# Side-chain substitutions in a minibinder against antibiotic biosynthesis monooxygenase

The target was antibiotic biosynthesis monooxygenase from Nocardiaceae.

Target sequence: MIAVIAELTIQEGKGADFESVFADLAAQIALHEPGNKQYQLVRSKAEPTSYRIFELYDDAAALELHGKSEHFRAAGQRLAPLLAAAPKIDYFEAV

Starting binder sequence: GNRLLTPKEIDEIAEEVAERLAKKYGERGMPEEEVFRFALDMLYYLFAREGPADAVIEVLRQKAEEAKGDPITEQFYLDFAELAKEVAAQY

All structures and outcomes were computed rather than measured, so each verdict came from a predicted interface and not from an assay.

## The middle of helix 2

Trial 1 made p.Arg37His in helix 2 of the binder, where the arginine formed a salt bridge with target Glu55 and lay against target Phe72. The predicted effect was a large improvement in binding. Histidine gave up the salt bridge but kept Phe72, reached target Ile89 and Tyr91, and hydrogen-bonded to the latter. Backbone hydrogen bonds also appeared between binder Glu34 and Phe38 and target Tyr91, and between binder Tyr45 and target Ala86. A compact polar ring probably let the helix settle against the target strand. This variant became the parent, the design on which further substitutions were made.

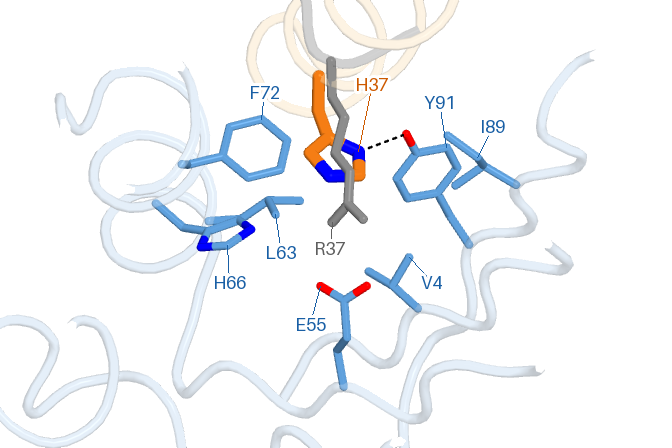
Binder p.Arg37His, with the old side chain in gray, the new one in orange, and target residues including Glu55, Phe72, Ile89 and Tyr91 in blue. Throughout, dashed lines are the polar contacts of just the one model drawn; a bond that most other predictions lack is treated as absent in the text.

Trial 2 introduced p.Tyr44Gln two turns further along, replacing a ring that rested on Arg73, Gly76 and Gln77 of a target helix. Given this substitution, the binder was predicted to bind far worse. No reliable pose emerged, though a flexible amide would plausibly cover that helix less well than a flat ring.

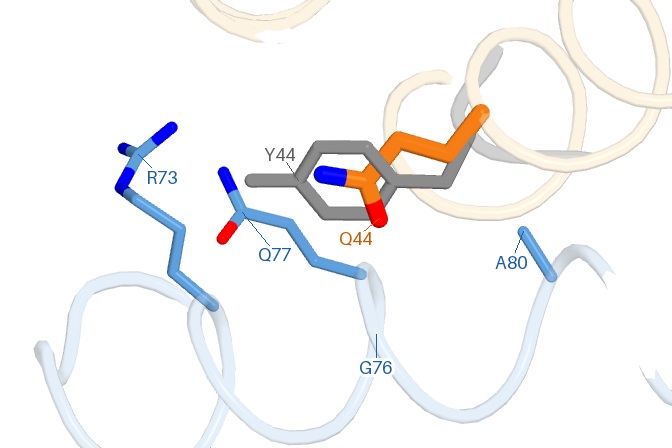
Binder p.Tyr44Gln with target Arg73, Gly76, Gln77 and Ala80.

## Helix 1 and the surface around target Arg73

Trial 3 made p.Asp11Ser in binder helix 1, where the aspartate formed a salt bridge with target Arg73. The modelled interaction was weakened. Serine still touched Arg73, which suggested that contact alone could not replace the pairing of opposite charges.

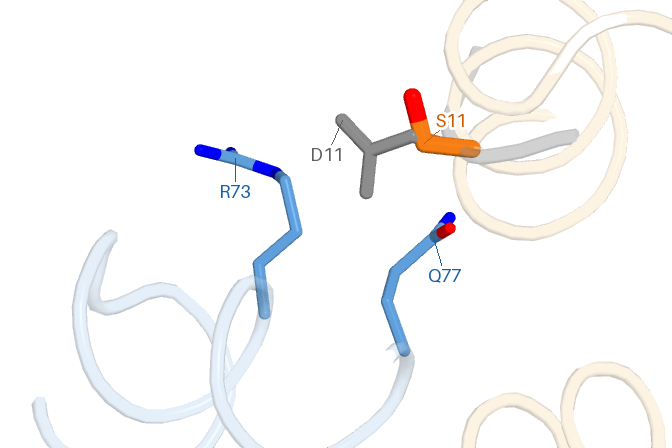
Binder p.Asp11Ser with target Arg73 and Gln77.

Trial 4 replaced the same salt-bridging aspartate with a hydrophobic residue, p.Asp11Leu. This was expected to weaken binding greatly. Leucine lay against target Gln77 instead of Arg73, while binder Pro7 lost its backbone hydrogen bond to Gln77 and binder Tyr44 lost its contact there. Disturbing these neighbours as well as removing the charge may explain why leucine fared worse than serine.

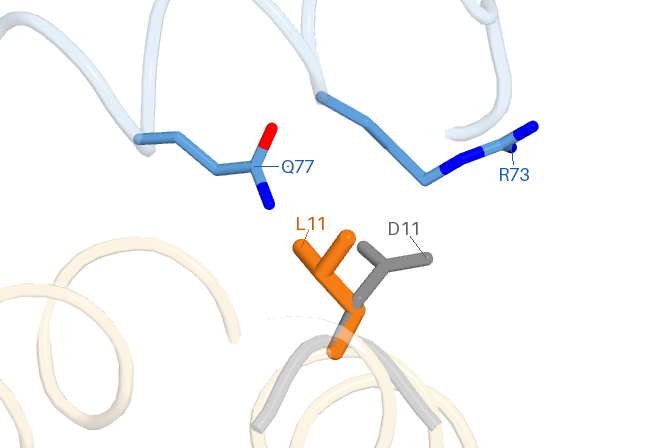
Binder p.Asp11Leu beside target Arg73 and Gln77.

Trial 5 tested p.Tyr44His, changing the ring that covered target Arg73, Gly76 and Gln77. Its computed effect was to reduce binding. Histidine kept Arg73 and Gly76 but not Gln77, which instead touched and hydrogen-bonded to binder Asp11. The smaller, more polar ring seemed only a partial replacement for tyrosine.

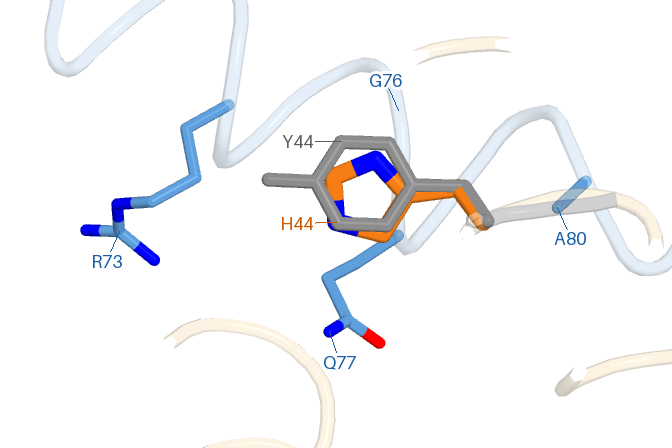
Binder p.Tyr44His with target Arg73, Gly76, Gln77 and Ala80.

## Along the binding face of helix 2

Trial 6 placed p.Glu33Trp near the start of helix 2, where glutamate lay against target Ala60, Leu63 and Glu64. With tryptophan, the binder was expected to bind much worse. The new ring kept Ala60 and Leu63 but traded Glu64 for target Ile2 and Tyr91. Binder Glu34 lost its backbone hydrogen bond to Tyr91, binder His37 its packing there, and binder Phe36 its contact with target Gly67. The bulky indole apparently made room at its neighbours' expense.

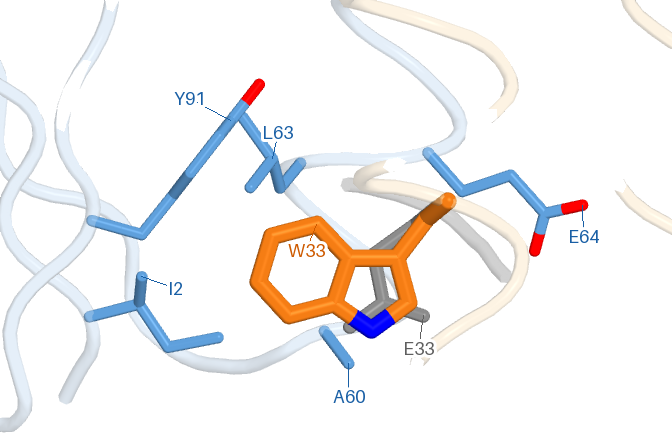
Binder p.Glu33Trp with target Ile2, Ala60, Leu63, Glu64 and Tyr91.

Trial 7 made p.Ala48Glu toward the other end of the helix, where alanine sat against target Ala80 and Pro81. The predicted interaction was greatly weakened. Glutamate touched the same residues, so the contacts did not explain the loss, although holding a charge against a nonpolar patch could have been costly.

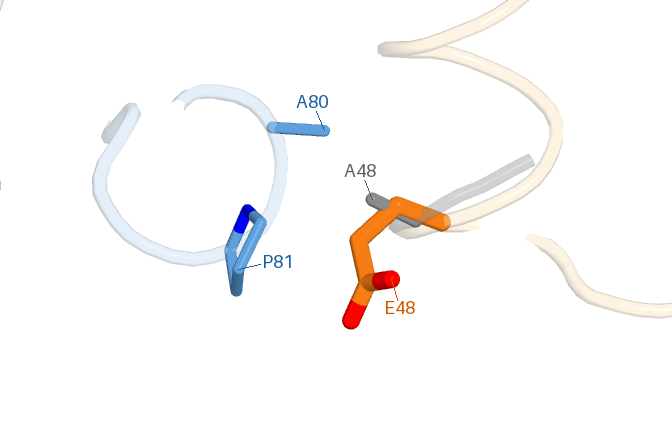
Binder p.Ala48Glu with target Ala80 and Pro81.

Trial 8 introduced p.Tyr45Leu. The tyrosine lay along target loop residues Leu83, Ala85, Ala86 and Pro87 and hydrogen-bonded to the Ala86 backbone. The substitution was expected to weaken binding severely. Leucine reached only target Leu79 and Pro87. Binder Phe38 and Asp41 gained contacts with target Ile89 and Phe72, respectively, but binder His37 left Ile89, and binder Pro7 and Glu34 lost their backbone hydrogen bonds. Leucine probably lacked both the reach and the hydroxyl needed to hold the loop.

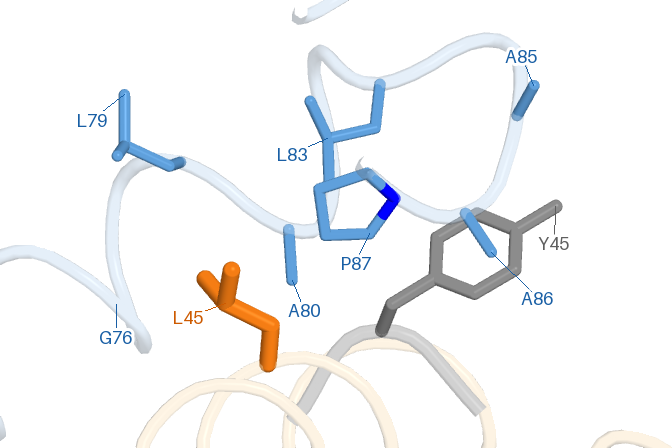
Binder p.Tyr45Leu with target residues including Leu79, Leu83, Ala86 and Pro87.

Trial 9 tested p.Ala48Leu, enlarging the side chain that faced target Ala80 and Pro81. The predicted effect was a large reduction in binding. The complex could not be modelled with confidence. Since charged and hydrophobic replacements had both fared poorly, limited space was the likeliest shared cause.

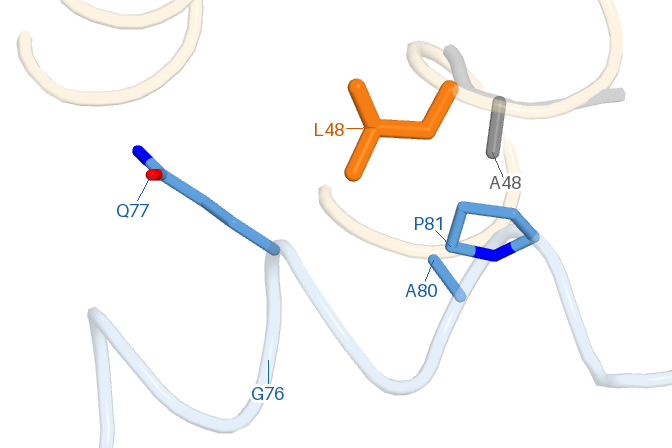
Binder p.Ala48Leu with target Gly76, Gln77, Ala80 and Pro81.

Trial 10 made p.Arg49Val, replacing an arginine that hydrogen-bonded to the backbone of Ala84 in the target loop. So altered, the binder was predicted to bind far worse. Its placement was uncertain, but valine's short side chain cannot donate a hydrogen bond, and an anchor to the loop was presumably lost.

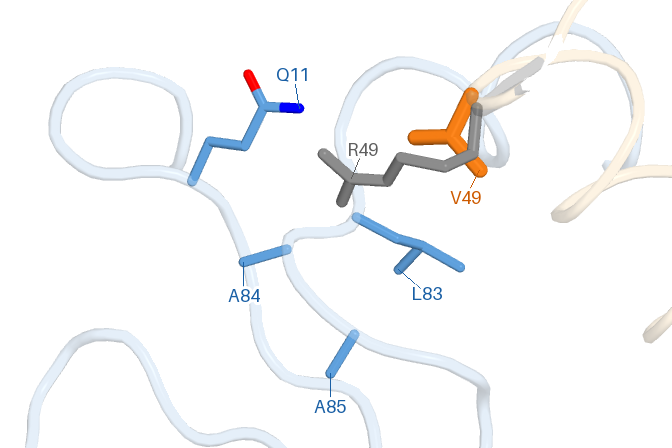
Binder p.Arg49Val laid onto the parent's pose, with target Gln11, Leu83, Ala84 and Ala85.

Trial 11 introduced p.Glu34Leu early in helix 2, where glutamate rested against target Tyr91 and shared a backbone hydrogen bond with it. The computed interaction was much weaker. No dependable pose was available to show why, though the loss of a polar, charged group was one possibility.

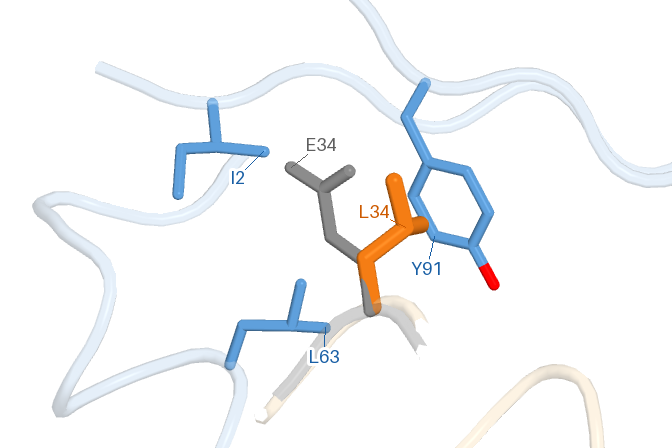
Binder p.Glu34Leu laid onto the parent's pose, with target Ile2, Leu63 and Tyr91.

Trial 12 made p.Glu34Gln at the same contact with target Tyr91, keeping the shape but removing the charge. It was expected to weaken binding greatly, and again the pose was unresolved. Together, leucine and glutamine suggested that the carboxylate mattered, although the parent's contacts showed no salt bridge to account for this.

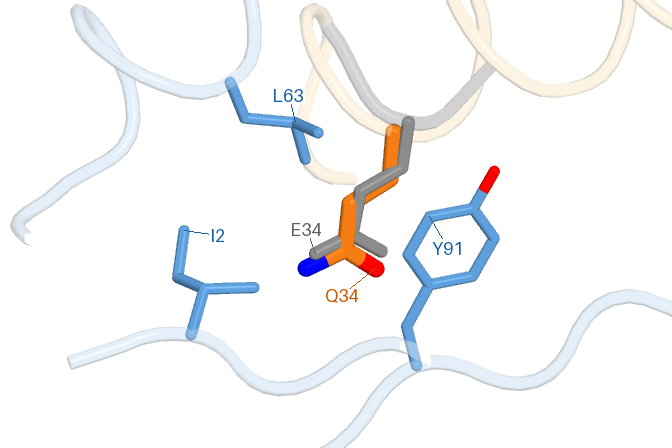
Binder p.Glu34Gln with target Ile2, Leu63 and Tyr91.

Trial 13 tested p.His37Phe. The histidine touched target Phe72, Ile89 and Tyr91 and hydrogen-bonded to Tyr91. The modelled effect was a large loss of binding. Phenylalanine kept that packing and added target His66, but the hydrogen bond disappeared, as did the backbone bond between binder Phe38 and target Tyr91. The site thus appeared to favor a small ring capable of hydrogen bonding over a purely hydrophobic one.

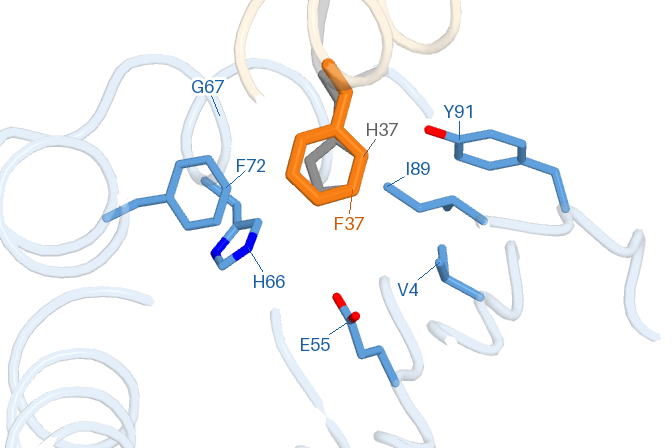
Binder p.His37Phe with target residues including His66, Phe72, Ile89 and Tyr91.

Trial 14 made p.Glu33His, where glutamate met target Ala60, Leu63 and Glu64. Given histidine, the binder was expected to bind much worse. The contacts were unchanged and offered no explanation. Both rings tried here may simply have fitted less well than a flexible acidic chain.

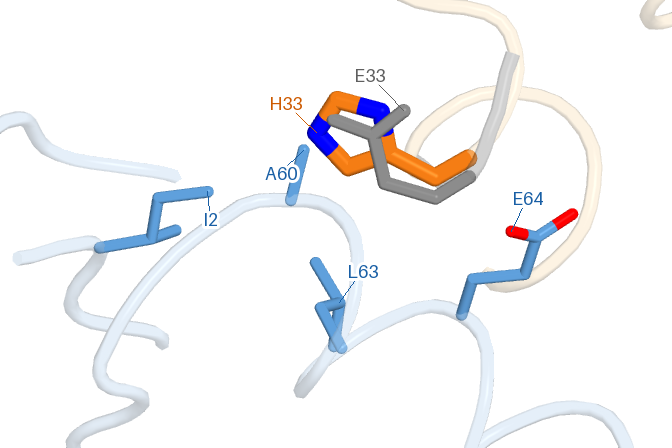
Binder p.Glu33His with target Ile2, Ala60, Leu63 and Glu64.

## Facing the target helix from Phe72 to Gln77

Trial 15 introduced p.Tyr44Glu in place of the ring lying over target Arg73, Gly76 and Gln77. The predicted interaction was greatly weakened, and no trustworthy pose was found. Any attraction to Arg73 apparently could not make up for the lost aromatic surface.

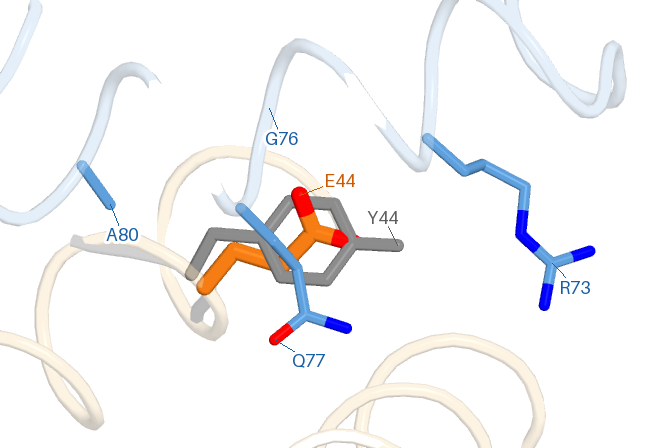
Binder p.Tyr44Glu laid onto the parent's pose, with target Arg73, Gly76, Gln77 and Ala80.

Trial 16 made p.Tyr44Phe, removing the hydroxyl from the same ring on target Arg73, Gly76 and Gln77. This was expected to improve binding. Phenylalanine retained those contacts, and binder Ile10 now reached target Gln77. The ring was probably the useful part, and dropping the hydroxyl may have allowed closer packing. The variant, carrying His37 and Phe44, became the parent.

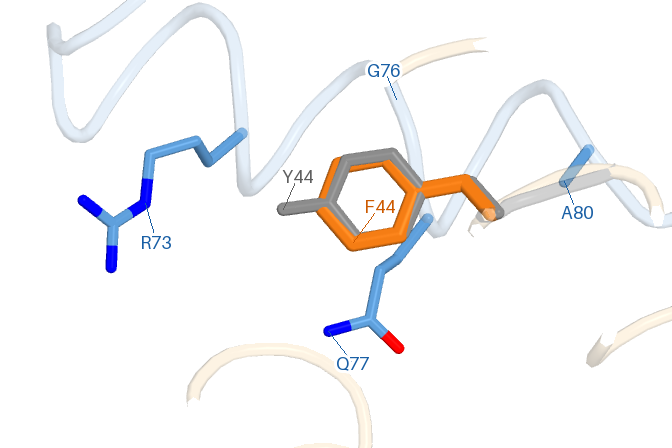
Binder p.Tyr44Phe with target Arg73, Gly76, Gln77 and Ala80.

Trial 17 tested p.Asp41Ile in the middle of helix 2, where aspartate touched target Ile89. The computed effect was to improve binding. Isoleucine spanned target Phe72, Pro87 and Ile89, although binder His37 lost its own contact with Ile89. A branched hydrocarbon likely suited this nonpolar patch better than a carboxylate. The substitution was carried forward into the new parent.

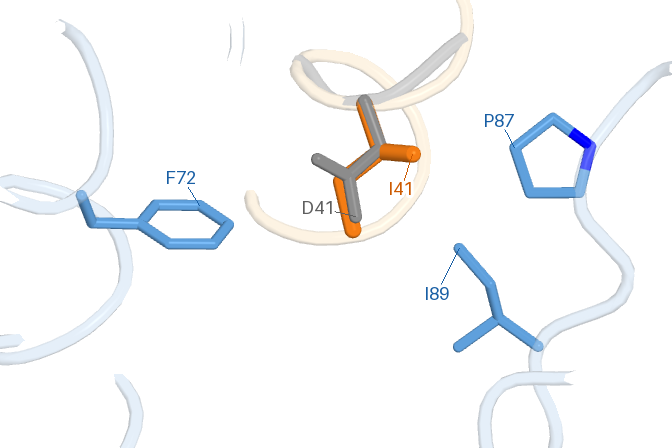
Binder p.Asp41Ile with target Phe72, Pro87 and Ile89.

Trial 18 made p.Phe44Ser, replacing the phenyl ring on target Arg73, Gly76 and Gln77. With serine, the binder was predicted to bind worse. Serine only grazed target Ala80, and binder Ile10 left target Gln77. Binder Glu15 gained a salt bridge with target Arg73, apparently too little to offset the lost packing. The decline was milder than with glutamine or glutamate, but those had been tested in a different parent.

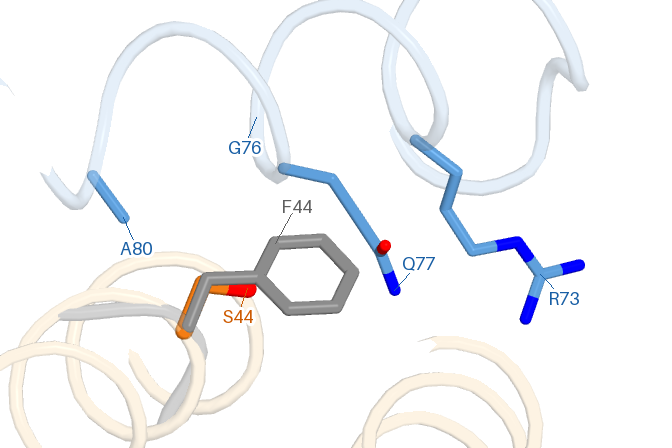
Binder p.Phe44Ser with target Arg73, Gly76, Gln77 and Ala80.

Trial 19 introduced p.Pro7Ser at the start of helix 1, where proline made a backbone hydrogen bond to target Gln77. The modelled interaction was essentially preserved. Serine kept the bond, probably because it did not depend on the side chain, although binder Met42 lost contact with target Ala86. The parent was retained.

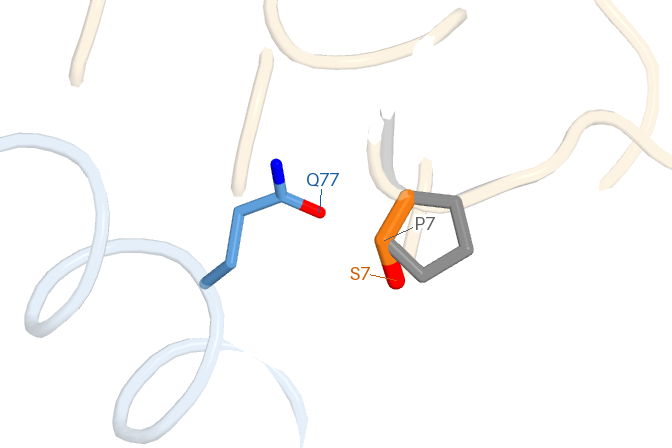
Binder p.Pro7Ser with target Gln77.

## The interface as a whole

The best design combined p.Arg37His, p.Asp41Ile and p.Tyr44Phe. It was predicted to bind far better than the starting design, and its interface was modelled with confidence.

Final binder sequence: GNRLLTPKEIDEIAEEVAERLAKKYGERGMPEEEVFHFALIMLFYLFAREGPADAVIEVLRQKAEEAKGDPITEQFYLDFAELAKEVAAQY

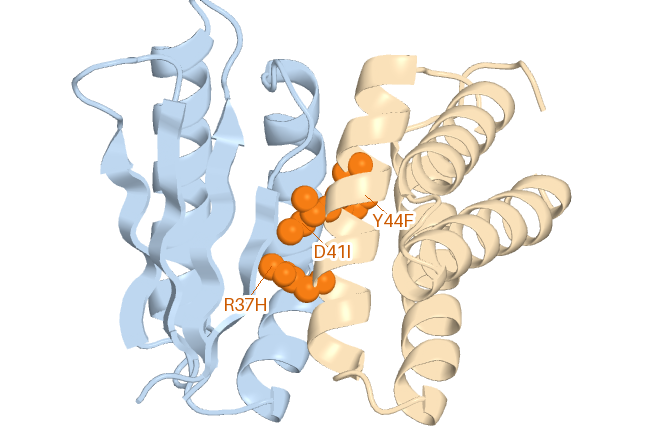
The whole final complex, with the target in pale blue, the binder in pale orange, and the side chains that differ from the start as orange spheres.

The predictions favored a binder whose helix 2 carried most of the interface. At its centre, they preferred a hydrogen-bonding histidine at position 37 beside target Tyr91, a hydrophobic isoleucine at 41 against target Phe72, Pro87 and Ile89, and a nonpolar aromatic ring at 44 over target Arg73, Gly76 and Gln77. Binder Tyr45 and Arg49 were best kept for their hydrogen bonds to the target loop, and position 48 was best kept as a small alanine. Acidic residues were favored at binder position 11, opposite target Arg73, and at 33 and 34, where the reasons were less clear. Binder position 7 accepted either proline or serine.

The predictions disfavored rings at binder position 33, loss of charge at 11 or 34, arginine or phenylalanine at 37, smaller polar or charged residues at 44, aliphatic replacements at 45 or 49, and added bulk at 48.